# Side-chain changes in a minibinder against a mobilization protein

A binder at this site must cover nonpolar side chains on the target's strands while accommodating acidic, basic and hydroxyl groups on the neighboring helices and loops. The target is a mobilization protein from Gammaproteobacteria, possibly a single domain of it, and the binder is a helical protein of 92 residues.

Target sequence: MLISSFHERQTRNNEKIKQLLNFLKEETYSDFKTLMLLFGFRDHKSLYSLLAKTERMGLIQKHVLESRTMKISLWGITSDGWRWC

Starting binder: MSLAELVALALGISEENARIFLIVARRKARRYAKKDPNAAKFLSLLENGESISDEEFFDMLESPEFAKFMALFFDVEWDPEAVKKLKKKKKQ

Computed backbone of the complex, before any changes:
């Protein structure tokens, strides 16, 4: 059942990407803490991996709001992201 | 000044980034307004920002309620010393 397991993992990954993109369509931008709550991941690596993959696909873009006193990372959906879901 | 211009000055970021920050801050405040009086207070300020005076805005930045909001929702330790410098510049 290796092919079935591969399809199940691929389907779950695609559903998480769709969930992320649909959330960002509604929210315009979101931050790491909010996205951790949305997905309920146990560790930060799972969310970083999802964000990195989705950004490599060109579907989201990271925005860094940085000053001398603060740094906030936000993710927004791209035109390609809108079309993907 | 517009709220975005005030935020840009206060946080030391571009006006475009201040508008992005305000979008996120409003949504976070709205999400938690029923459970957190600080979030409810800041939602009101964010939704009525066009009517807030510059002085009222800077007083808000010095408040412990704002510092708590920044820590809880953005993991930022807010420094009231930055507000003192901004208030001195404004008076000049």
């Amino acid at each position: 059942m290796l092919i079935s397991s591969f399809h199940e993992r691929q389907t779950r990954n695609n559903e998480k990407i769709k969930q992320l993109l649909n959330f960002l369509k509604e929210e315009t931008y979101s931050d790491f803490k909010t996205l951790m709550l949305l997905f309920g991941f146990r560790d930060h690596k799972s969310l970083y991996s999802l964000l990195a993959k989705t950004e490599r696909m060109g579907l989201i873009q990271k925005h860094v709001l940085e000053s001398r006193t603060m740094k906030i990372s936000l993710w927004g959906i791209t035109s390609d992201g809108w079309r993907w879901c | 000044m517009s709220l975005a211009e005030l935020v840009a000055l206060a946080l030391g970021i571009s006006e475009e980034n201040a508008r992005i920050f305000l979008i996120v801050a409003r949504r976070k405040a709205r999400r938690y307004a029923k459970k957190d009086p600080n979030a409810a207070k800041f939602l009101s300020l964010l939704e009525n920002g066009e009517s807030i005076s510059d002085e009222e805005f800077f007083d808000m930045l010095e408040s412990p309620e704002f510092a708590k909001f920044m820590a809880l929702f953005f993991d930022v330790e807010w420094d009231p010393e930055a507000v003192k410098k901004l208030k001195k510049k404004k008076k000049q």

All structures and binding outcomes here are computed predictions, not assay results. Each variant is compared with the baseline, the best design up to that point. Changes are always in the binder, and target residues are labeled as such.

## The periphery and the central helix

E5K/P37K, written hereafter in the form E5→K/P37→K, alters helix 1 and helix 3 residues that have no steady contact with the target. Predicted affinity is essentially unchanged, and the starting design remains the baseline. Neither lysine engages the target, which probably explains the indifference.

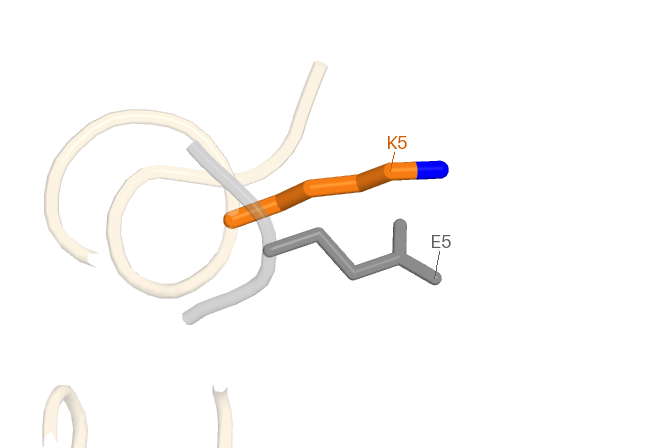
E5→K has no target residue near enough to draw; close-ups show old side chains in gray, new ones in orange and target residues in blue. The close-ups each come from a single predicted structure, whose polar contacts are dashed; some don't hold up in repeat predictions, and the text doesn't count them.

F21→Y/D75→L replaces a helix 2 ring lying against target L65 and I72, and a loop aspartate paired with target K33. The variant is predicted to bind far worse. It has no reliable pose, but a hydroxyl may suit the nonpolar patch poorly, and leucine cannot form the salt bridge.

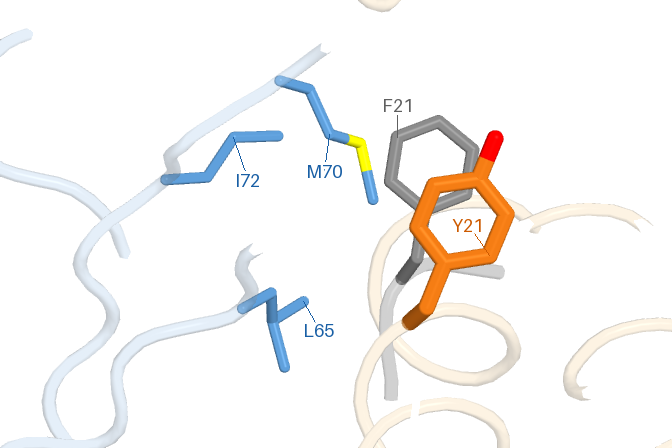
F21→Y with target L65, M70 and I72.

In L11→E/R27→L, the helix 1 leucine touches target M70 and hydrogen-bonds through backbone to target S67, while the helix 2 arginine hydrogen-bonds to the backbone of target E26 and E27. Predicted affinity is lower. The placement is uncertain, though both changes plausibly mismatch their surroundings.

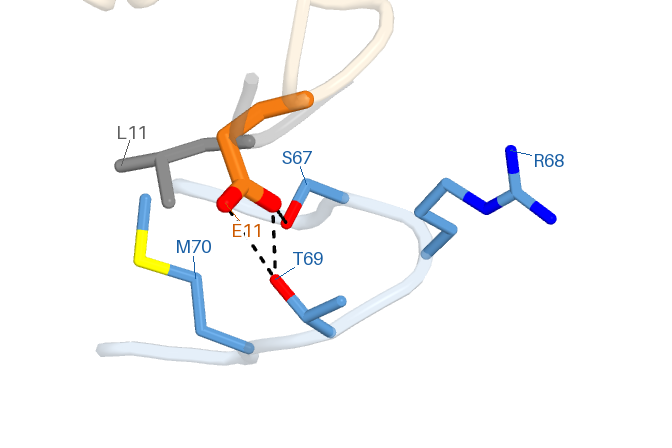
L11→E with target S67, R68, T69 and M70.

N17→D/I20→R alters helix 2 residues resting on target L65 and Y29, respectively. The pair is predicted to improve binding and becomes the baseline. D17 keeps the L65 contact, while R20 lies against target Y29 and H63 and hydrogen-bonds to Y29. Binder R27 also gains a salt bridge to target E27. Arginine's length and polar tip offer a likely explanation, although D17 may contribute.

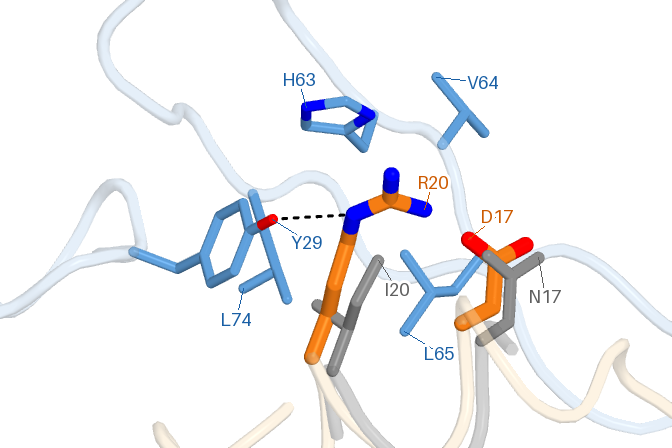
I20→R and N17→D with target Y29, H63 and L65.

R20→T/D75→N exchanges that arginine and the aspartate paired with target K33. Predicted affinity is much lower. T20 still touches target Y29 but loses the hydrogen bond and target H63, and neutral N75 has no steady contact. Either loss could be responsible.

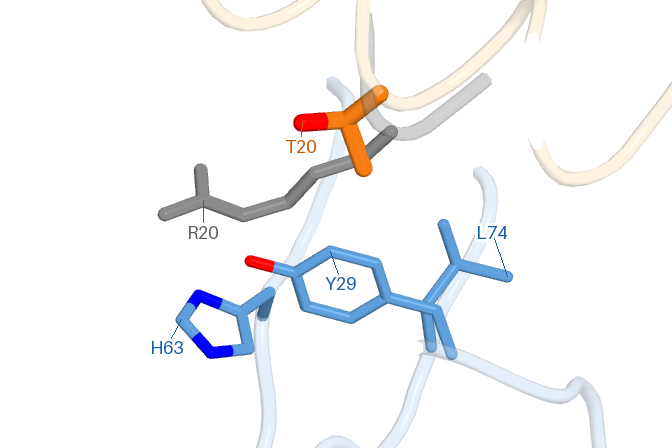
R20→T with target Y29, H63 and L74.

D17→F/R20→S revisits the residues facing target L65, Y29 and H63. It is far inferior by the score. No dependable pose emerges; serine may be too short to stand in for arginine, or phenylalanine too bulky.

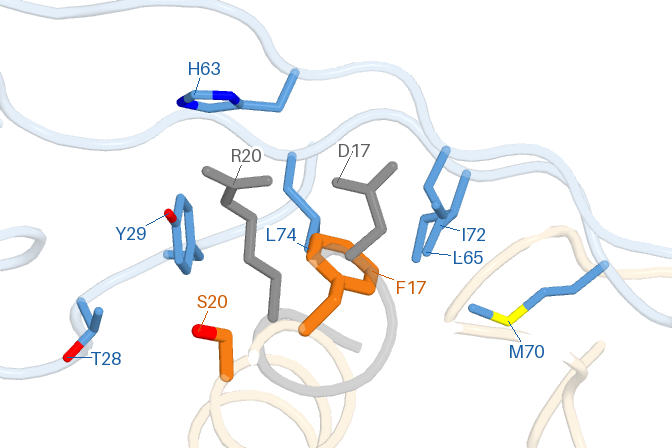
R20→S and D17→F with target Y29, H63, L65 and nearby residues.

## Helix 5, its loop and the flanks of helix 2

L72→K/F73→H changes a helix 5 leucine with a backbone hydrogen bond to target K33 and a phenylalanine that only grazes target D31 and K33. The variant is predicted to bind better and is carried forward. These contacts persist, and binder I13 gains contact with target L65. More polar residues may suit this charged edge, but the contacts give no clear explanation.

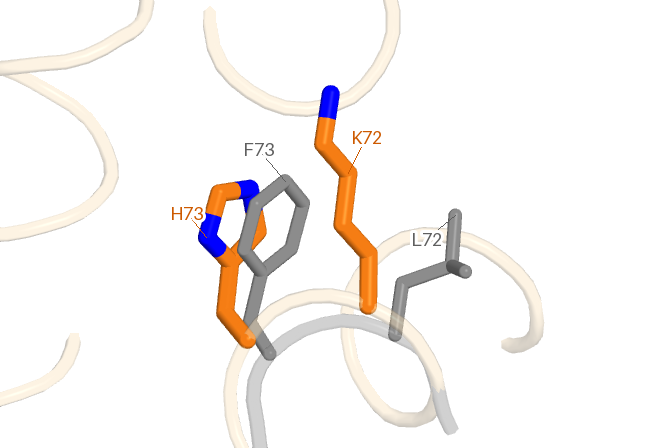
L72→K and F73→H, with no target residue near enough to draw.

R27→S/F74→Q replaces the arginine paired with target E27 and a helix 5 ring resting on target I72. This is predicted to destabilize the complex. S27 hydrogen-bonds to target E27 but lacks the salt bridge and backbone bonds. Q74 only brushes target I72, with which binder V76 also loses contact. Both charge pairing and nonpolar burial probably suffer.

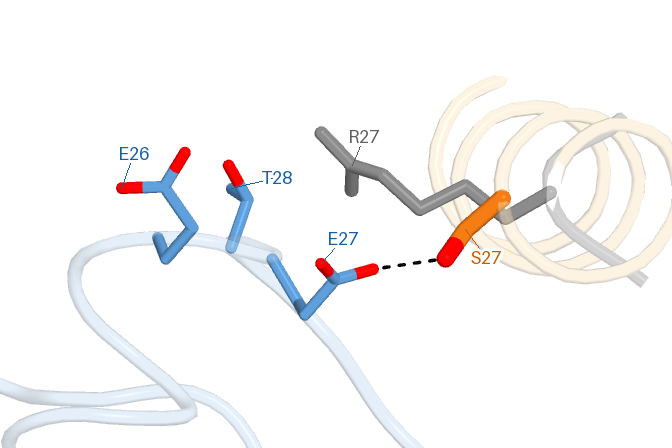
R27→S with target E26, E27 and T28.

L6→R/I23→L involves a helix 1 leucine without steady target contact and a helix 2 isoleucine touching target T28 and Y29. Predicted affinity is higher, making this the new baseline. R6 makes no steady contact either, and L23 retains only target T28, so the contacts do not account for the gain.

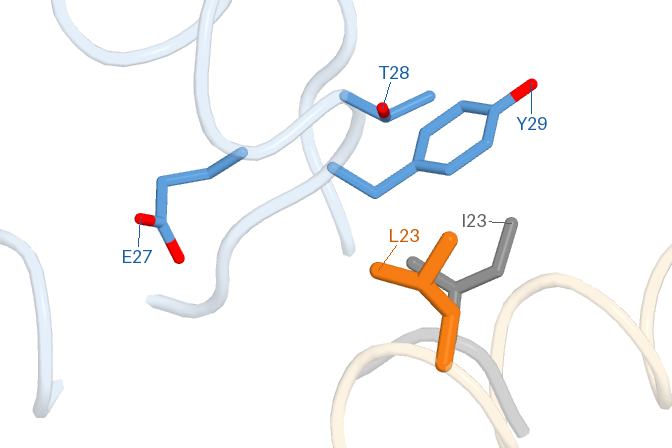
I23→L with target E27, T28 and Y29.

E77→P/W78→I alters loop residues that skim target T69. The pair is predicted to impair binding. Neither replacement holds a contact, although binder K28 gains a hydrogen bond to target T34. Proline may restrict the loop unfavorably.

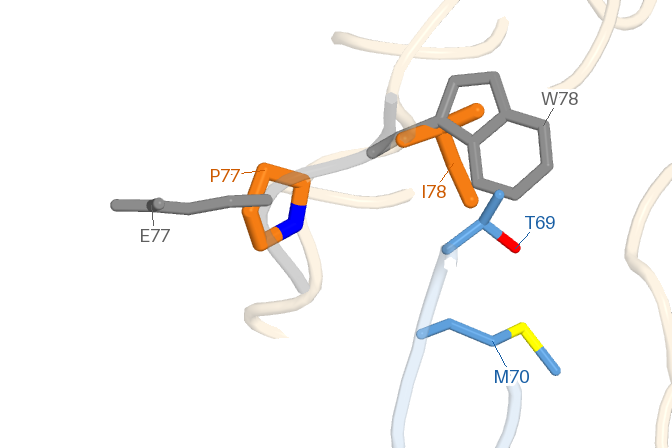
W78→I and E77→P with target T69 and M70.

L23→I/W78→I restores isoleucine beside target T28 and again replaces the tryptophan near target T69. Predicted binding is about the same, and the baseline stays. I23 regains target Y29, and I78 lightly touches target T69 and M70. The tolerance of I78 here suggests that proline caused the preceding decline.

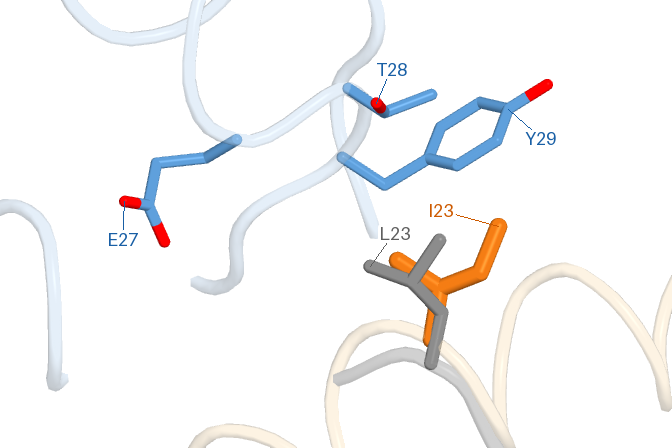
L23→I with target E27, T28 and Y29.

F74→W/D79→N changes the ring on target I72 and a loop aspartate touching target T69. The result is inferior by the score. W74 additionally reaches target D31 and L74, but N79 loses its contact, as does binder V76 with target M70. The larger ring may displace its neighbors, or the aspartate may itself matter.

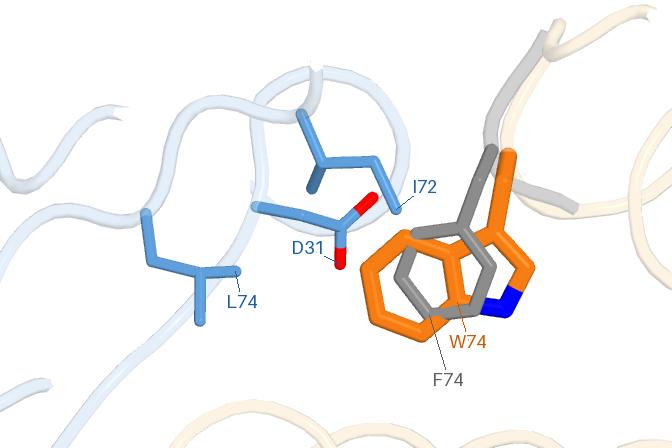
F74→W with target D31, I72 and L74.

## Across the strands and the acidic edge

I13→E/F21→E replaces a loop isoleucine at the fringe of target L65, E66 and M70, and the ring on target I72. The variant is predicted to destabilize the complex greatly. It has no credible pose, plausibly because burying carboxylates against a nonpolar surface is costly.

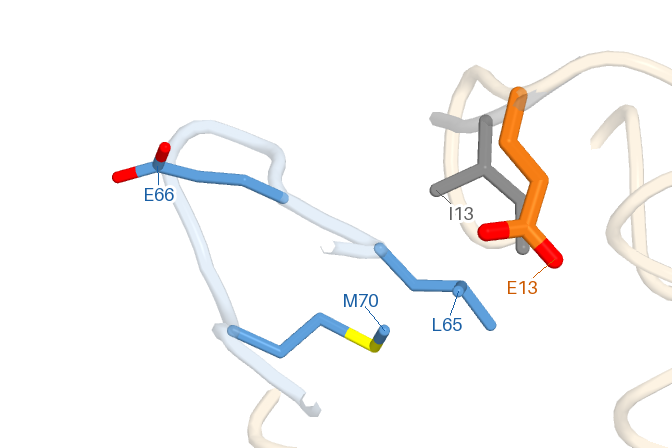
I13→E with target L65, E66 and M70, with the variant superimposed on the baseline's pose.

V24→M/E77→I alters a helix 2 valine nestled against target Y29, D31 and L74, and the glutamate near target T69. It is predicted to bind worse. M24 adds target S30, and I77 touches target T69 and forms a backbone hydrogen bond with it. However, binder F74 loses target I72, and R27 loses its bond to the backbone of target E27. Methionine may crowd a space that fits valine.

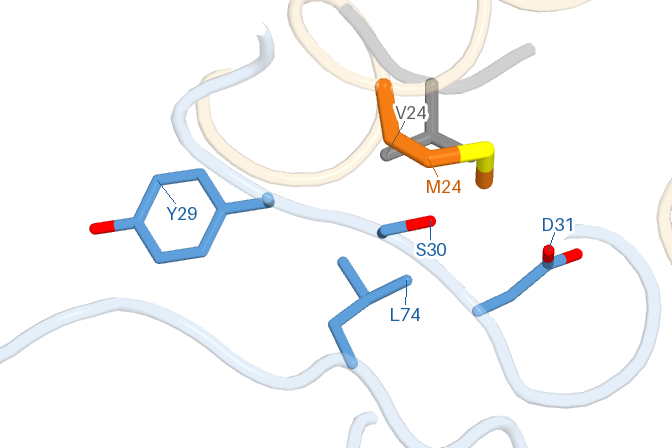
V24→M with target Y29, S30, D31 and L74.

R20→N/R27→Q substitutes the arginines that engage target Y29, H63 and E27. Predicted affinity is far lower. N20 merely rests on target Y29, while Q27 hydrogen-bonds to target E27 without a salt bridge. The amides apparently lack the reach or charge needed.

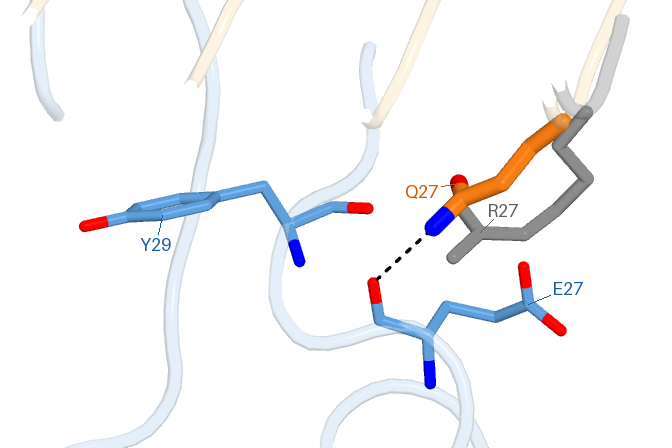
R27→Q with target E27 and Y29.

H73→Y/D79→S changes the histidine loosely adjoining target D31 and K33, and the aspartate on target T69. These changes are predicted to impair binding. Y73 remains marginal, S79 makes no steady contact, and binder V24 and K28 lose packing against target D31. As with N79, losing target T69 may contribute.

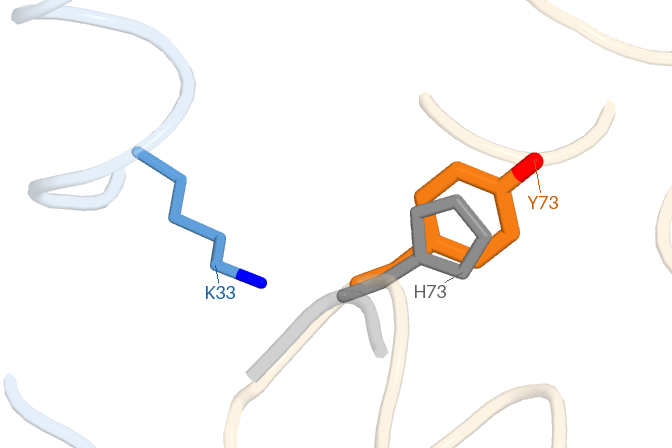
H73→Y with target K33.

I13→W/R20→L replaces the isoleucine near target L65 and M70 and the arginine bonded to target Y29. The variant is predicted to bind much worse. W13 lies against target L65 and M70 and bonds to the backbone of target E66, but binder L11 loses its bond to target S67. L20 covers target Y29 and H63 without a hydrogen bond. The added packing seemingly cannot offset the lost polar interactions.

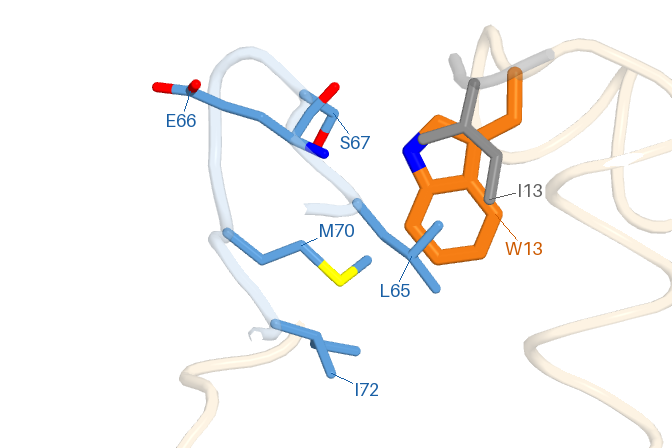
I13→W with target L65, E66, S67, M70 and I72.

## What the predictions favor

The best design carries L6→R/N17→D/I20→R/I23→L/L72→K/F73→H. It is predicted to bind far better than the starting design, and its interface is modelled with confidence.

Final binder: MSLAERVALALGISEEDARRFLLVARRKARRYAKKDPNAAKFLSLLENGESISDEEFFDMLESPEFAKFMAKHFDVEWDPEAVKKLKKKKKQ

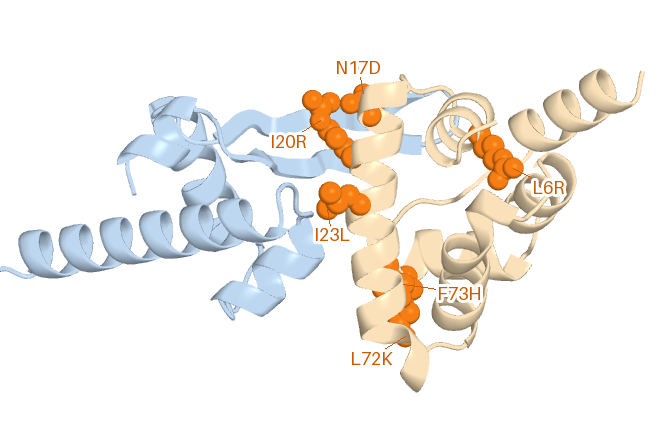
The final complex, with the target in pale blue, the binder in pale orange and side chains that differ from the start as orange spheres.

Because changes come in pairs, preferences at single positions are inferences. The predictions favor a nonpolar core, with binder F21 and F74 on target I72, L11 and V76 on target M70, and a compact V24 against target Y29 and L74.

Around that core they favor charged side chains matched to their partners. Binder R20 reaches target Y29 and H63, while R27, K28 and D75 pair with target E27, D31 and K33, respectively. Binder D17 and D79 rest on target L65 and T69, and the polar K72/H73 combination is preferred at the edge.

The changes to avoid are shortening or neutralizing R20 and R27, removing the charge at 75 or 79, adding polar groups to the core, and probably proline at 77. Extra bulk at 13, 24 or 74 adds local contacts, but in each case the variant loses others and has lower predicted affinity.